# Reshaping a nanobody's interface with a bacterial sensor protein

The target is a probable sensor/response regulator hybrid from Vibrionaceae, possibly just one domain of it. All structures and outcomes here come from computed models, not from measurement.

Target sequence: MLVVDDIKMNQIIIKEMLSKLSIKPDITNNGIEALEAAKSKEYDIILMDCRMPEMDGFEATTKLRERAFKRPIIALTASTTKTERALCFDSGMDDVLTKPYRAADLLHLLTKWCHP

Starting nanobody: QVQLVESGGGVVQPGRSLRLSCAASGSISSNYEIGWYRQAPGKQRELVASIHEALDIINYADSVKGRFTISRDNSKNTMYLQMNSLKPEDTAVYYCYAQGIVVRGDGIYGVEDYWGQGTQVTVSS

Co-folded model of the target and the binder:
Amino acid sequence: MLVVDDIKMNQIIIKEMLSKLSIKPDITNNGIEALEAAKSKEYDIILMDCRMPEMDGFEATTKLRERAFKRPIIALTASTTKTERALCFDSGMDDVLTKPYRAADLLHLLTKWCHP
Amino acid sequence: QVQLVESGGGVVQPGRSLRLSCAASGSISSNYEIGWYRQAPGKQRELVASIHEALDIINYADSVKGRFTISRDNSKNTMYLQMNSLKPEDTAVYYCYAQGIVVRGDGIYGVEDYWGQGTQVTVSS
């Protein structure tokens, strides 16, 4: 599992939630690092923050799909607008998780997308 | 593999109580969601109550809040559903379940589901 978020507090929070599920994620700070990580490891799912410096989550997702990455990519967004949601799906993301999210929201999303 | 066996179902009058039990054949990890679904004839299964111990989450369907209580006894590998103030609309087959994300090494392998065979609850005057 890969988590891409440029905010250290967000990285700490999700890492703690996932540890309770026995999930140890790789964490990267921007879209460039995410693309590099995906070259060296096959991830079952990516949680992608939409707005980041250097390369944002929309561009990173587009590039991952161009590289034939087929696994779920889940948008992490603070925005609830229809425009932002449409941009997530247009870039090739499969679902959206609105920040702030609770442990229950994360569990539901992982249960939905991690089926064999 | 874990087997789940429900018991405690029956026919009761409205306003009465029942306690359902779900015995597991082995220990169920605290990072699994465990709980109860129910299915009335001609309807889809609906969540009644669930516990996720590791995440400290307890959920109830709106229709049962304040009347039903889910609990877990890990020393007996058993889960309970205390059903108070029963109504005719609570009539259904009640299924115990456990669901978890399977992690192997540093990868997610999938989602496991375990289901009991169901126990009938009938509320009628």

Numbering runs sequentially along each chain, without an antibody scheme.

The nanobody starts with all three binding loops on the target. In CDR1, Asn31 touches target Leu21 and hydrogen bonds to Ser22. In CDR2, Leu55 lies against target Lys20, Leu21, Ala103 and Leu107, while Ile57 covers target Ala103 and Ala104. In CDR3, Ile101 meets target Leu110, Asp106 forms a salt bridge with target Lys41, and Ile108 rests among target Met1, Ile23, Asp44 and Cys114.

Each step makes its substitutions in the best design so far.

## Step 1: Asn31His

Relative to the starting design, Asn31His makes the nanobody a far poorer predicted binder. Asparagine sits against target Leu21 and hydrogen bonds to Ser22, but with histidine the complex has no reliable placement. The rigid ring may fit poorly where the amide sat, though there are no new contacts to confirm this. Asn31 stays.

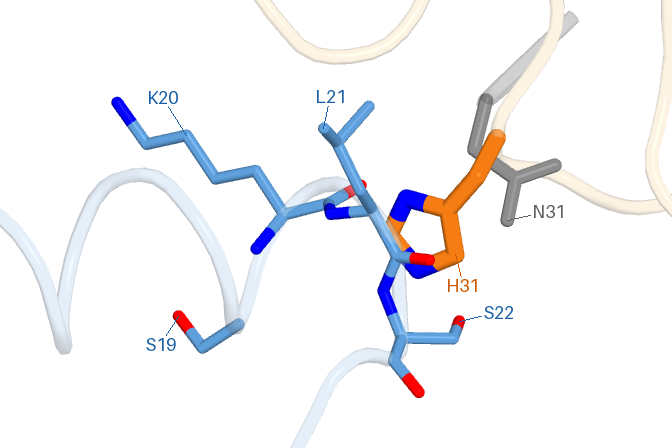
Asn31His, with the variant laid onto the earlier pose, shows the old side chain in gray, the new one in orange and target Ser19, Lys20, Leu21 and Ser22 in blue. Throughout, dashed lines are the polar contacts of just the one model drawn; the discussion ignores those that don't recur across predictions.

## Step 2: Ile57Tyr and Asp113Ser

The nanobody bearing Ile57Tyr and Asp113Ser is predicted to outperform the starting design. Tyrosine covers target Ala103 and Ala104, as isoleucine did, and their small side chains plausibly leave room for a broad ring. Binder position 113 makes no lasting contact before or after.

Nearby, binder Glu33 gains contact with target Leu107 and a hydrogen bond to His108, and binder Leu55 reaches target Met17. Some contacts disappear, including Asn31's hydrogen bond to target Ser22. The pair's contributions cannot be separated here, and both substitutions carry forward.

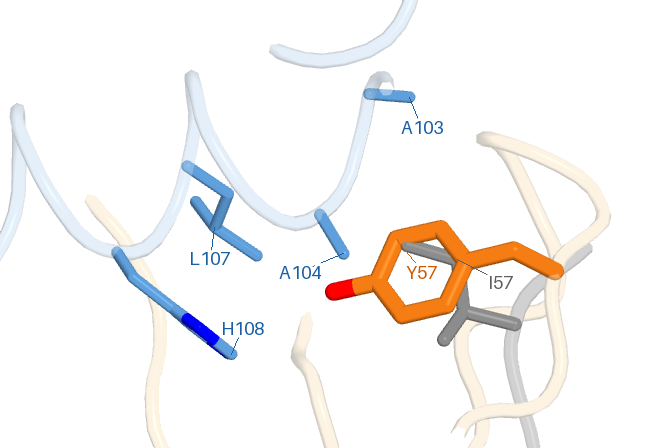
Ile57Tyr is shown beside target Ala103, Ala104, Leu107 and His108.

## Step 3: Tyr57Met

Under Tyr57Met, predicted binding is worse. Methionine still touches target Ala103 and Ala104, but the contacts that binder Glu33 and Leu55 just gained are lost. Since Ser113 remains in the binder, this suggests that the tyrosine helps seat its neighbors against the target. Tyr57 stays.

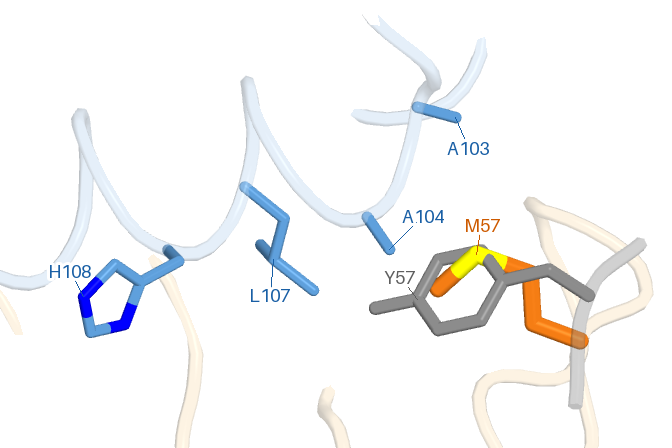
Tyr57Met is shown with target Ala103, Ala104, Leu107 and His108.

## Step 4: Tyr57Lys and Asn59Ser

Compared with the best design so far, Tyr57Lys with Asn59Ser gives a much poorer predicted binder. The pair removes the ring over target Ala103 and Ala104, along with the amide that hydrogen bonds to target Arg102. No dependable pose emerges. A positive charge may be unwelcome on this nonpolar patch beside an arginine, but either substitution could be responsible, and both are dropped.

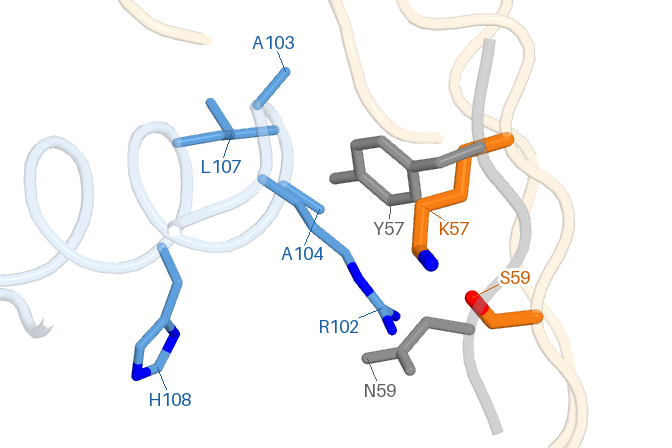
Tyr57Lys and Asn59Ser appear near target Arg102, Ala103 and Ala104.

## Step 5: Asn31Gln

With Asn31Gln, the nanobody is expected to outperform the best design so far. Asparagine by now only grazes target Lys20, Leu21 and Ser22. Glutamine rests against Lys20 and Leu21, and hydrogen bonds to Ser22 and the backbone of Lys20. Its extra methylene apparently brings the same amide chemistry within reach, with a flexibility that histidine lacks. Gln31 carries forward.

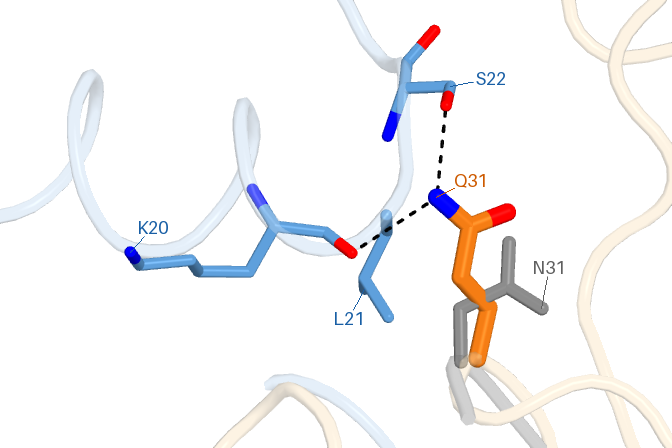
Asn31Gln is shown against target Lys20, Leu21 and Ser22.

## Step 6: Tyr57Val

Under Tyr57Val, modelled binding is far worse. Where tyrosine covers target Ala103 and Ala104, valine merely brushes Ala104. Binder Glu33 again loses its hydrogen bond to target His108, and binder Leu55 loses target Met17. Nonpolar character alone seems insufficient: methionine reaches the patch without supporting these neighbors, and the shorter valine hardly reaches it at all. Tyr57 is retained.

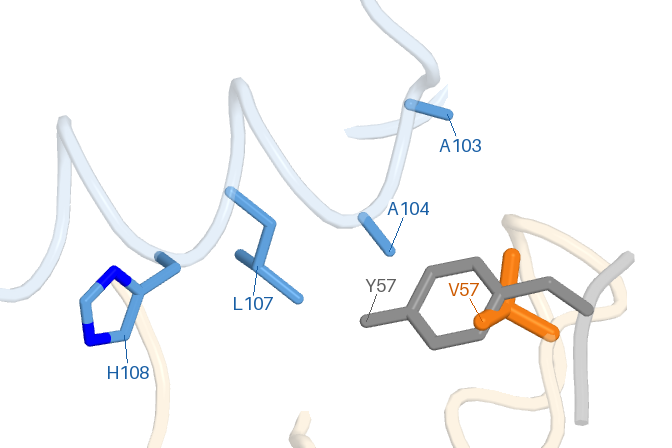
Tyr57Val appears alongside target Ala103, Ala104, Leu107 and His108.

## Step 7: Ala54Leu and Tyr57His

Against the best design so far, Ala54Leu and Tyr57His together make a far weaker predicted binder. Beforehand, Ala54 lightly touches target Lys20 and Tyr57 covers target Ala103 and Ala104. Afterward, the nanobody cannot be placed with confidence. Leucine might crowd the interface, or the smaller, more polar histidine ring might replace tyrosine poorly. Neither is kept.

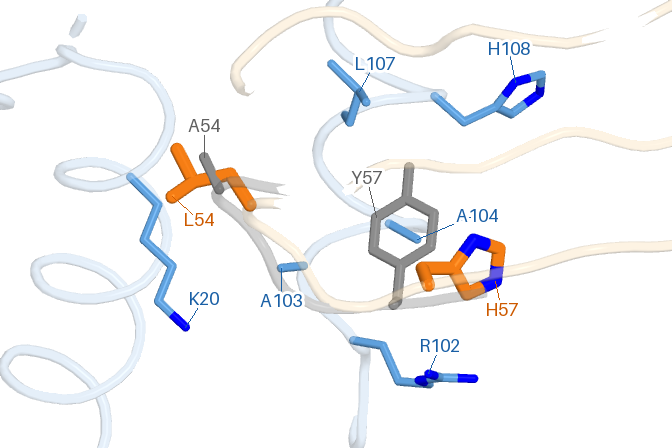
Ala54Leu and Tyr57His are shown with target residues including Lys20, Ala103 and Ala104.

## Step 8: Ile101Leu and Asp106Gly

The design bearing Ile101Leu and Asp106Gly outperforms the best design so far in the prediction. Leucine keeps isoleucine's contacts with target Leu110 and Thr111 and adds Leu107, perhaps because it branches farther from the backbone. Glycine gives up the salt bridge to target Lys41 and forms a backbone-to-backbone hydrogen bond with target Lys24, which its flexibility may allow.

Elsewhere in CDR3, Ile108 gains target Leu110 but loses its backbone hydrogen bond to target Asp44, and Val111 loses target Cys114. Both substitutions carry forward, with the credit belonging to the pair.

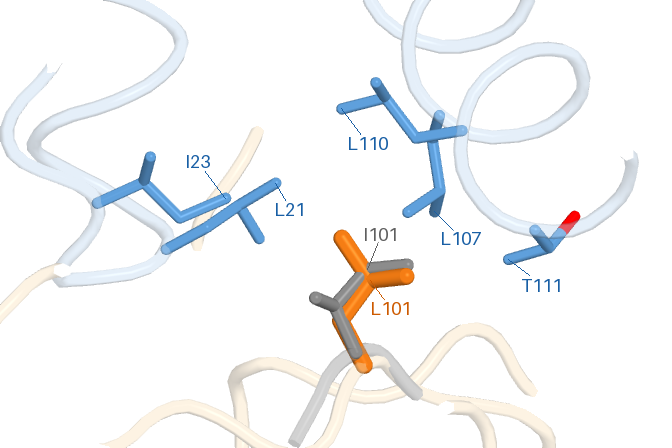
Ile101Leu is shown among target Leu21, Ile23, Leu107, Leu110 and Thr111.

## Step 9: Gln31Asn and Gly106Asp

Under Gln31Asn and Gly106Asp, computed binding is far worse. The shorter amide loses the hydrogen bonds to target Lys20 and Ser22. Aspartate recovers the salt bridge to target Lys41 at the expense of the backbone bond to Lys24, and CDR3 loses some packing on target Leu110 and Thr111. The result agrees with step 5, although it does not isolate the aspartate's effect. Gln31 and Gly106 stay.

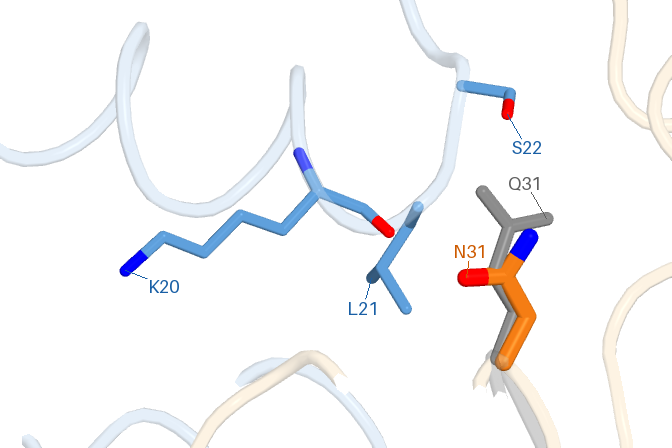
Gln31Asn appears beside target Lys20, Leu21 and Ser22.

## Step 10: Ala54Gly and Gly106Asp

Relative to the best design so far, Ala54Gly with Gly106Asp yields a much poorer predicted binder. Without its methyl group, position 54 only skims target Lys20, and binder Gln31 loses its bond to that residue's backbone. Aspartate again trades target Lys24 for Lys41. The restored salt bridge has now accompanied a large drop in both pairings, though never as the only change. Neither substitution is kept.

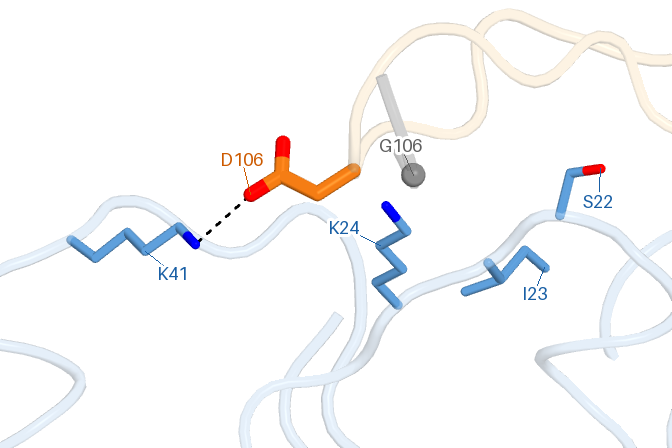
Gly106Asp is shown with target Ser22, Ile23, Lys24 and Lys41.

## Step 11: Tyr57Asn and Val103Ser

The nanobody carrying Tyr57Asn and Val103Ser is predicted to fall far short of the best design so far. Small polar groups replace the ring over target Ala103 and Ala104 and the valine against target Ser22 and Ile23. Lost nonpolar packing is a reasonable guess, but the new pose is too uncertain to show it. Both substitutions are discarded.

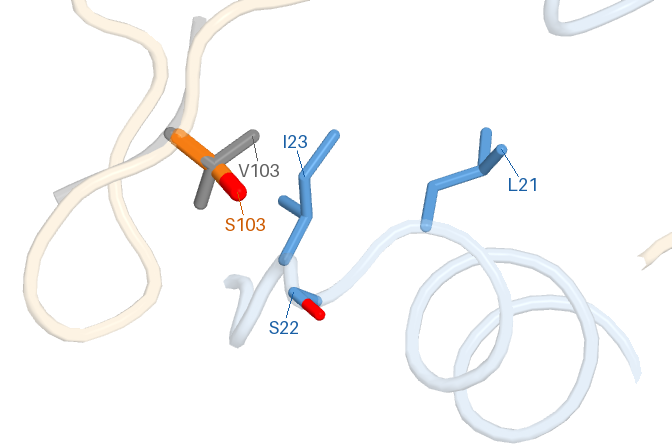
The binder's Val103Ser is shown near target Leu21, Ser22 and Ile23.

## Step 12: Glu33Leu

Under Glu33Leu, predicted binding is much worse. Glutamate lies against target His108 and hydrogen bonds to it. Leucine cannot make that bond and has only glancing contact with target Leu107 and His108. Binder His52 picks up target Leu107, while binder Tyr57 loses target Ala103. The target histidine seems to need a polar partner despite its greasy neighbor, so Glu33 stays.

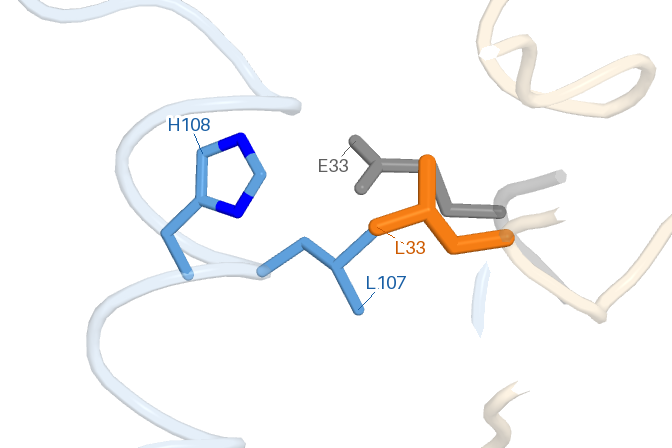
Glu33Leu appears next to target Leu107 and His108.

## Step 13: Tyr109Phe and Gly110Leu

Tyr109Phe and Gly110Leu make the nanobody a far poorer predicted binder than the best design so far. Tyr109 has no stable contact, whereas phenylalanine settles against target Met1, Ile23, Asp44 and Cys114, with a backbone hydrogen bond to Asp44. Binder position 110 stays marginal, near target Pro116.

Meanwhile, binder Val103 leaves target Ser22 and Ile23, and binder Gly106 loses its bond to target Lys24. The loop appears to rearrange, giving up more than its new contacts repay. Neither substitution carries forward.

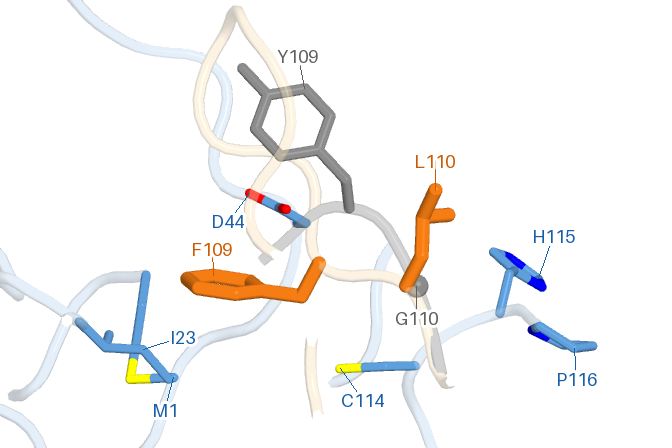
Tyr109Phe and Gly110Leu are shown with target Met1, Ile23, Asp44, Cys114, His115 and Pro116.

## Step 14: Gly106Phe and Ile108Ser

The design with Gly106Phe and Ile108Ser is expected to underperform the best design so far. Phenylalanine finds no steady partner, and the backbone bond to target Lys24 disappears. Serine gives up isoleucine's packing on target Ile23, Leu110 and Cys114 and just grazes Asp44. Binder Val103 also loses its contacts. Binder Tyr109 moves onto target Met1 and Ile23, and binder Leu101 reaches target Cys114, which may cushion the loss. The pair is dropped.

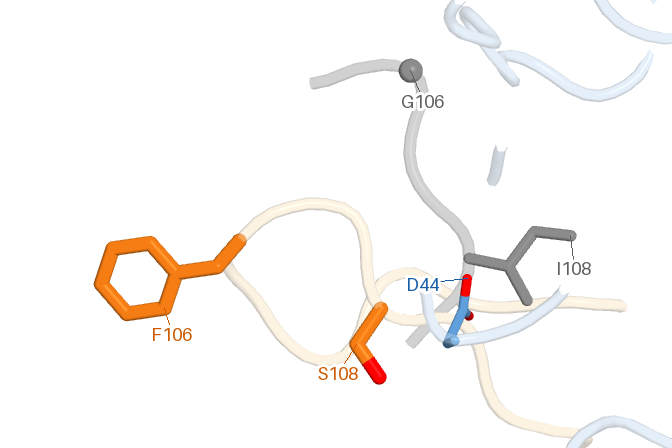
Gly106Phe and Ile108Ser are shown with target Asp44, with the old binder laid onto the new pose.

## Step 15: Leu55Thr

Under Leu55Thr, modelled binding is far worse. Leucine bridges target Met17, Lys20 and Leu21 on one helix and Ala103 and Leu107 on another. The shorter, more polar threonine keeps only Lys20 and Ala103. Binder His52 gains target Leu107, but Gln31 loses its bond to target Ser22 and Tyr57 loses target Ala103. Leu55 looks like a hydrophobic anchor that steadies its neighbors, and it stays.

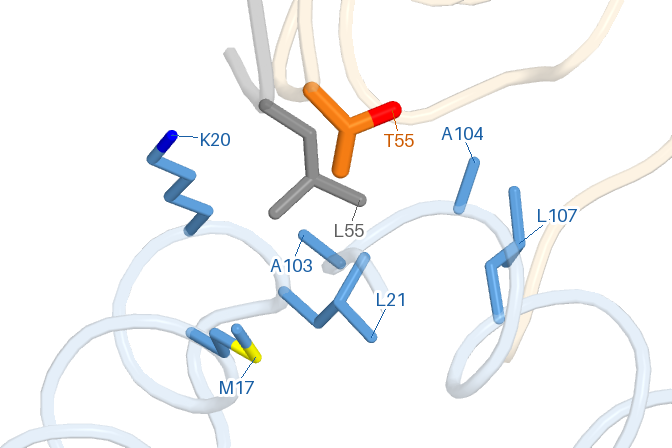
Leu55Thr is shown among target Met17, Lys20, Leu21, Ala103 and Leu107.

## Step 16: Leu101Tyr and Gly110Ala

Compared with the best design so far, Leu101Tyr and Gly110Ala give a much weaker predicted binder. Leu101 fits against target Leu107, Leu110 and Thr111, while Gly110 hardly meets target Cys114 and Pro116. The variant has no trustworthy pose. Tyrosine may be too bulky here, or alanine may restrict a bend that needs glycine. Neither is adopted.

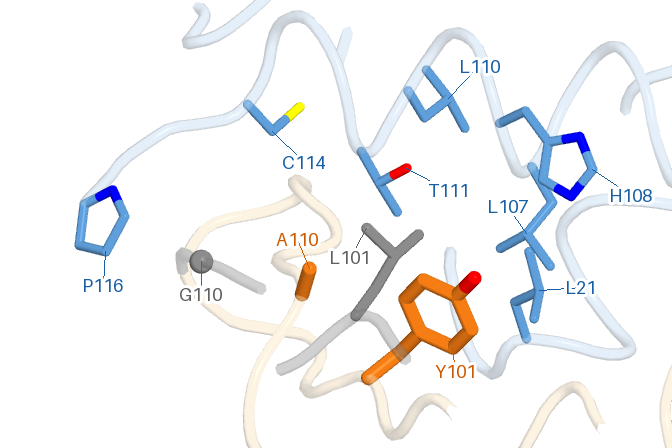
Leu101Tyr and Gly110Ala appear with target residues including Leu107, Leu110, Thr111, Cys114 and Pro116.

## The final design

The overall best is the design from step 8, carrying Asn31Gln, Ile57Tyr, Ile101Leu, Asp106Gly and Asp113Ser. It is predicted to bind far better than the starting nanobody, with a confidently modelled interface.

Final sequence: QVQLVESGGGVVQPGRSLRLSCAASGSISSQYEIGWYRQAPGKQRELVASIHEALDYINYADSVKGRFTISRDNSKNTMYLQMNSLKPEDTAVYYCYAQGLVVRGGGIYGVESYWGQGTQVTVSS

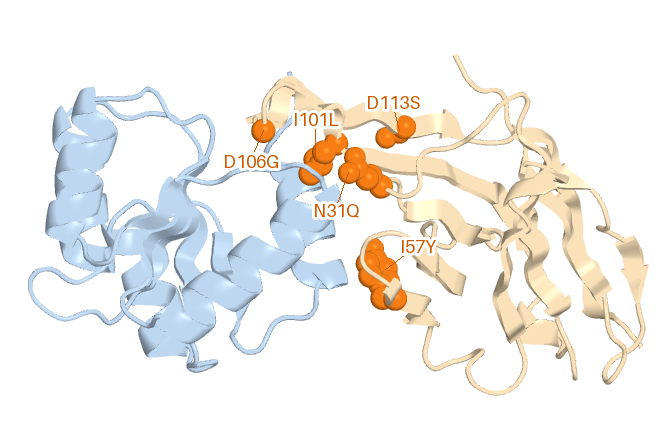
The final complex shows the target in pale blue and the binder in pale orange, with side chains that differ from the start as orange spheres.

## What this target wants

The predictions favor well-fitted hydrophobic side chains across the target's helices. The clearest cases are binder Leu55, reaching from target Met17 and Leu21 to Leu107, and binder Tyr57, spread over target Ala103 and Ala104. Around them, the models prefer polar groups with enough reach to hydrogen bond: Gln31 to target Lys20 and Ser22, and Glu33 to target His108. Single substitutions support each of these choices.

In CDR3, the evidence comes from paired substitutions and is less specific. The favored arrangement has nonpolar Leu101, Val103 and Ile108 covering the surface around target Ile23 and Leu110, with Gly106 bonding to the backbone of target Lys24.

The predictions argue against shrinking binder positions 55 or 57, using a shorter amide or histidine at 31, or making 33 nonpolar. Replacing the binder's glycines at 106 or 110 also looks risky, since every pair that does so fares worse. An added salt bridge or aromatic contact is not favored when it comes at the cost of the existing packing and hydrogen bonds.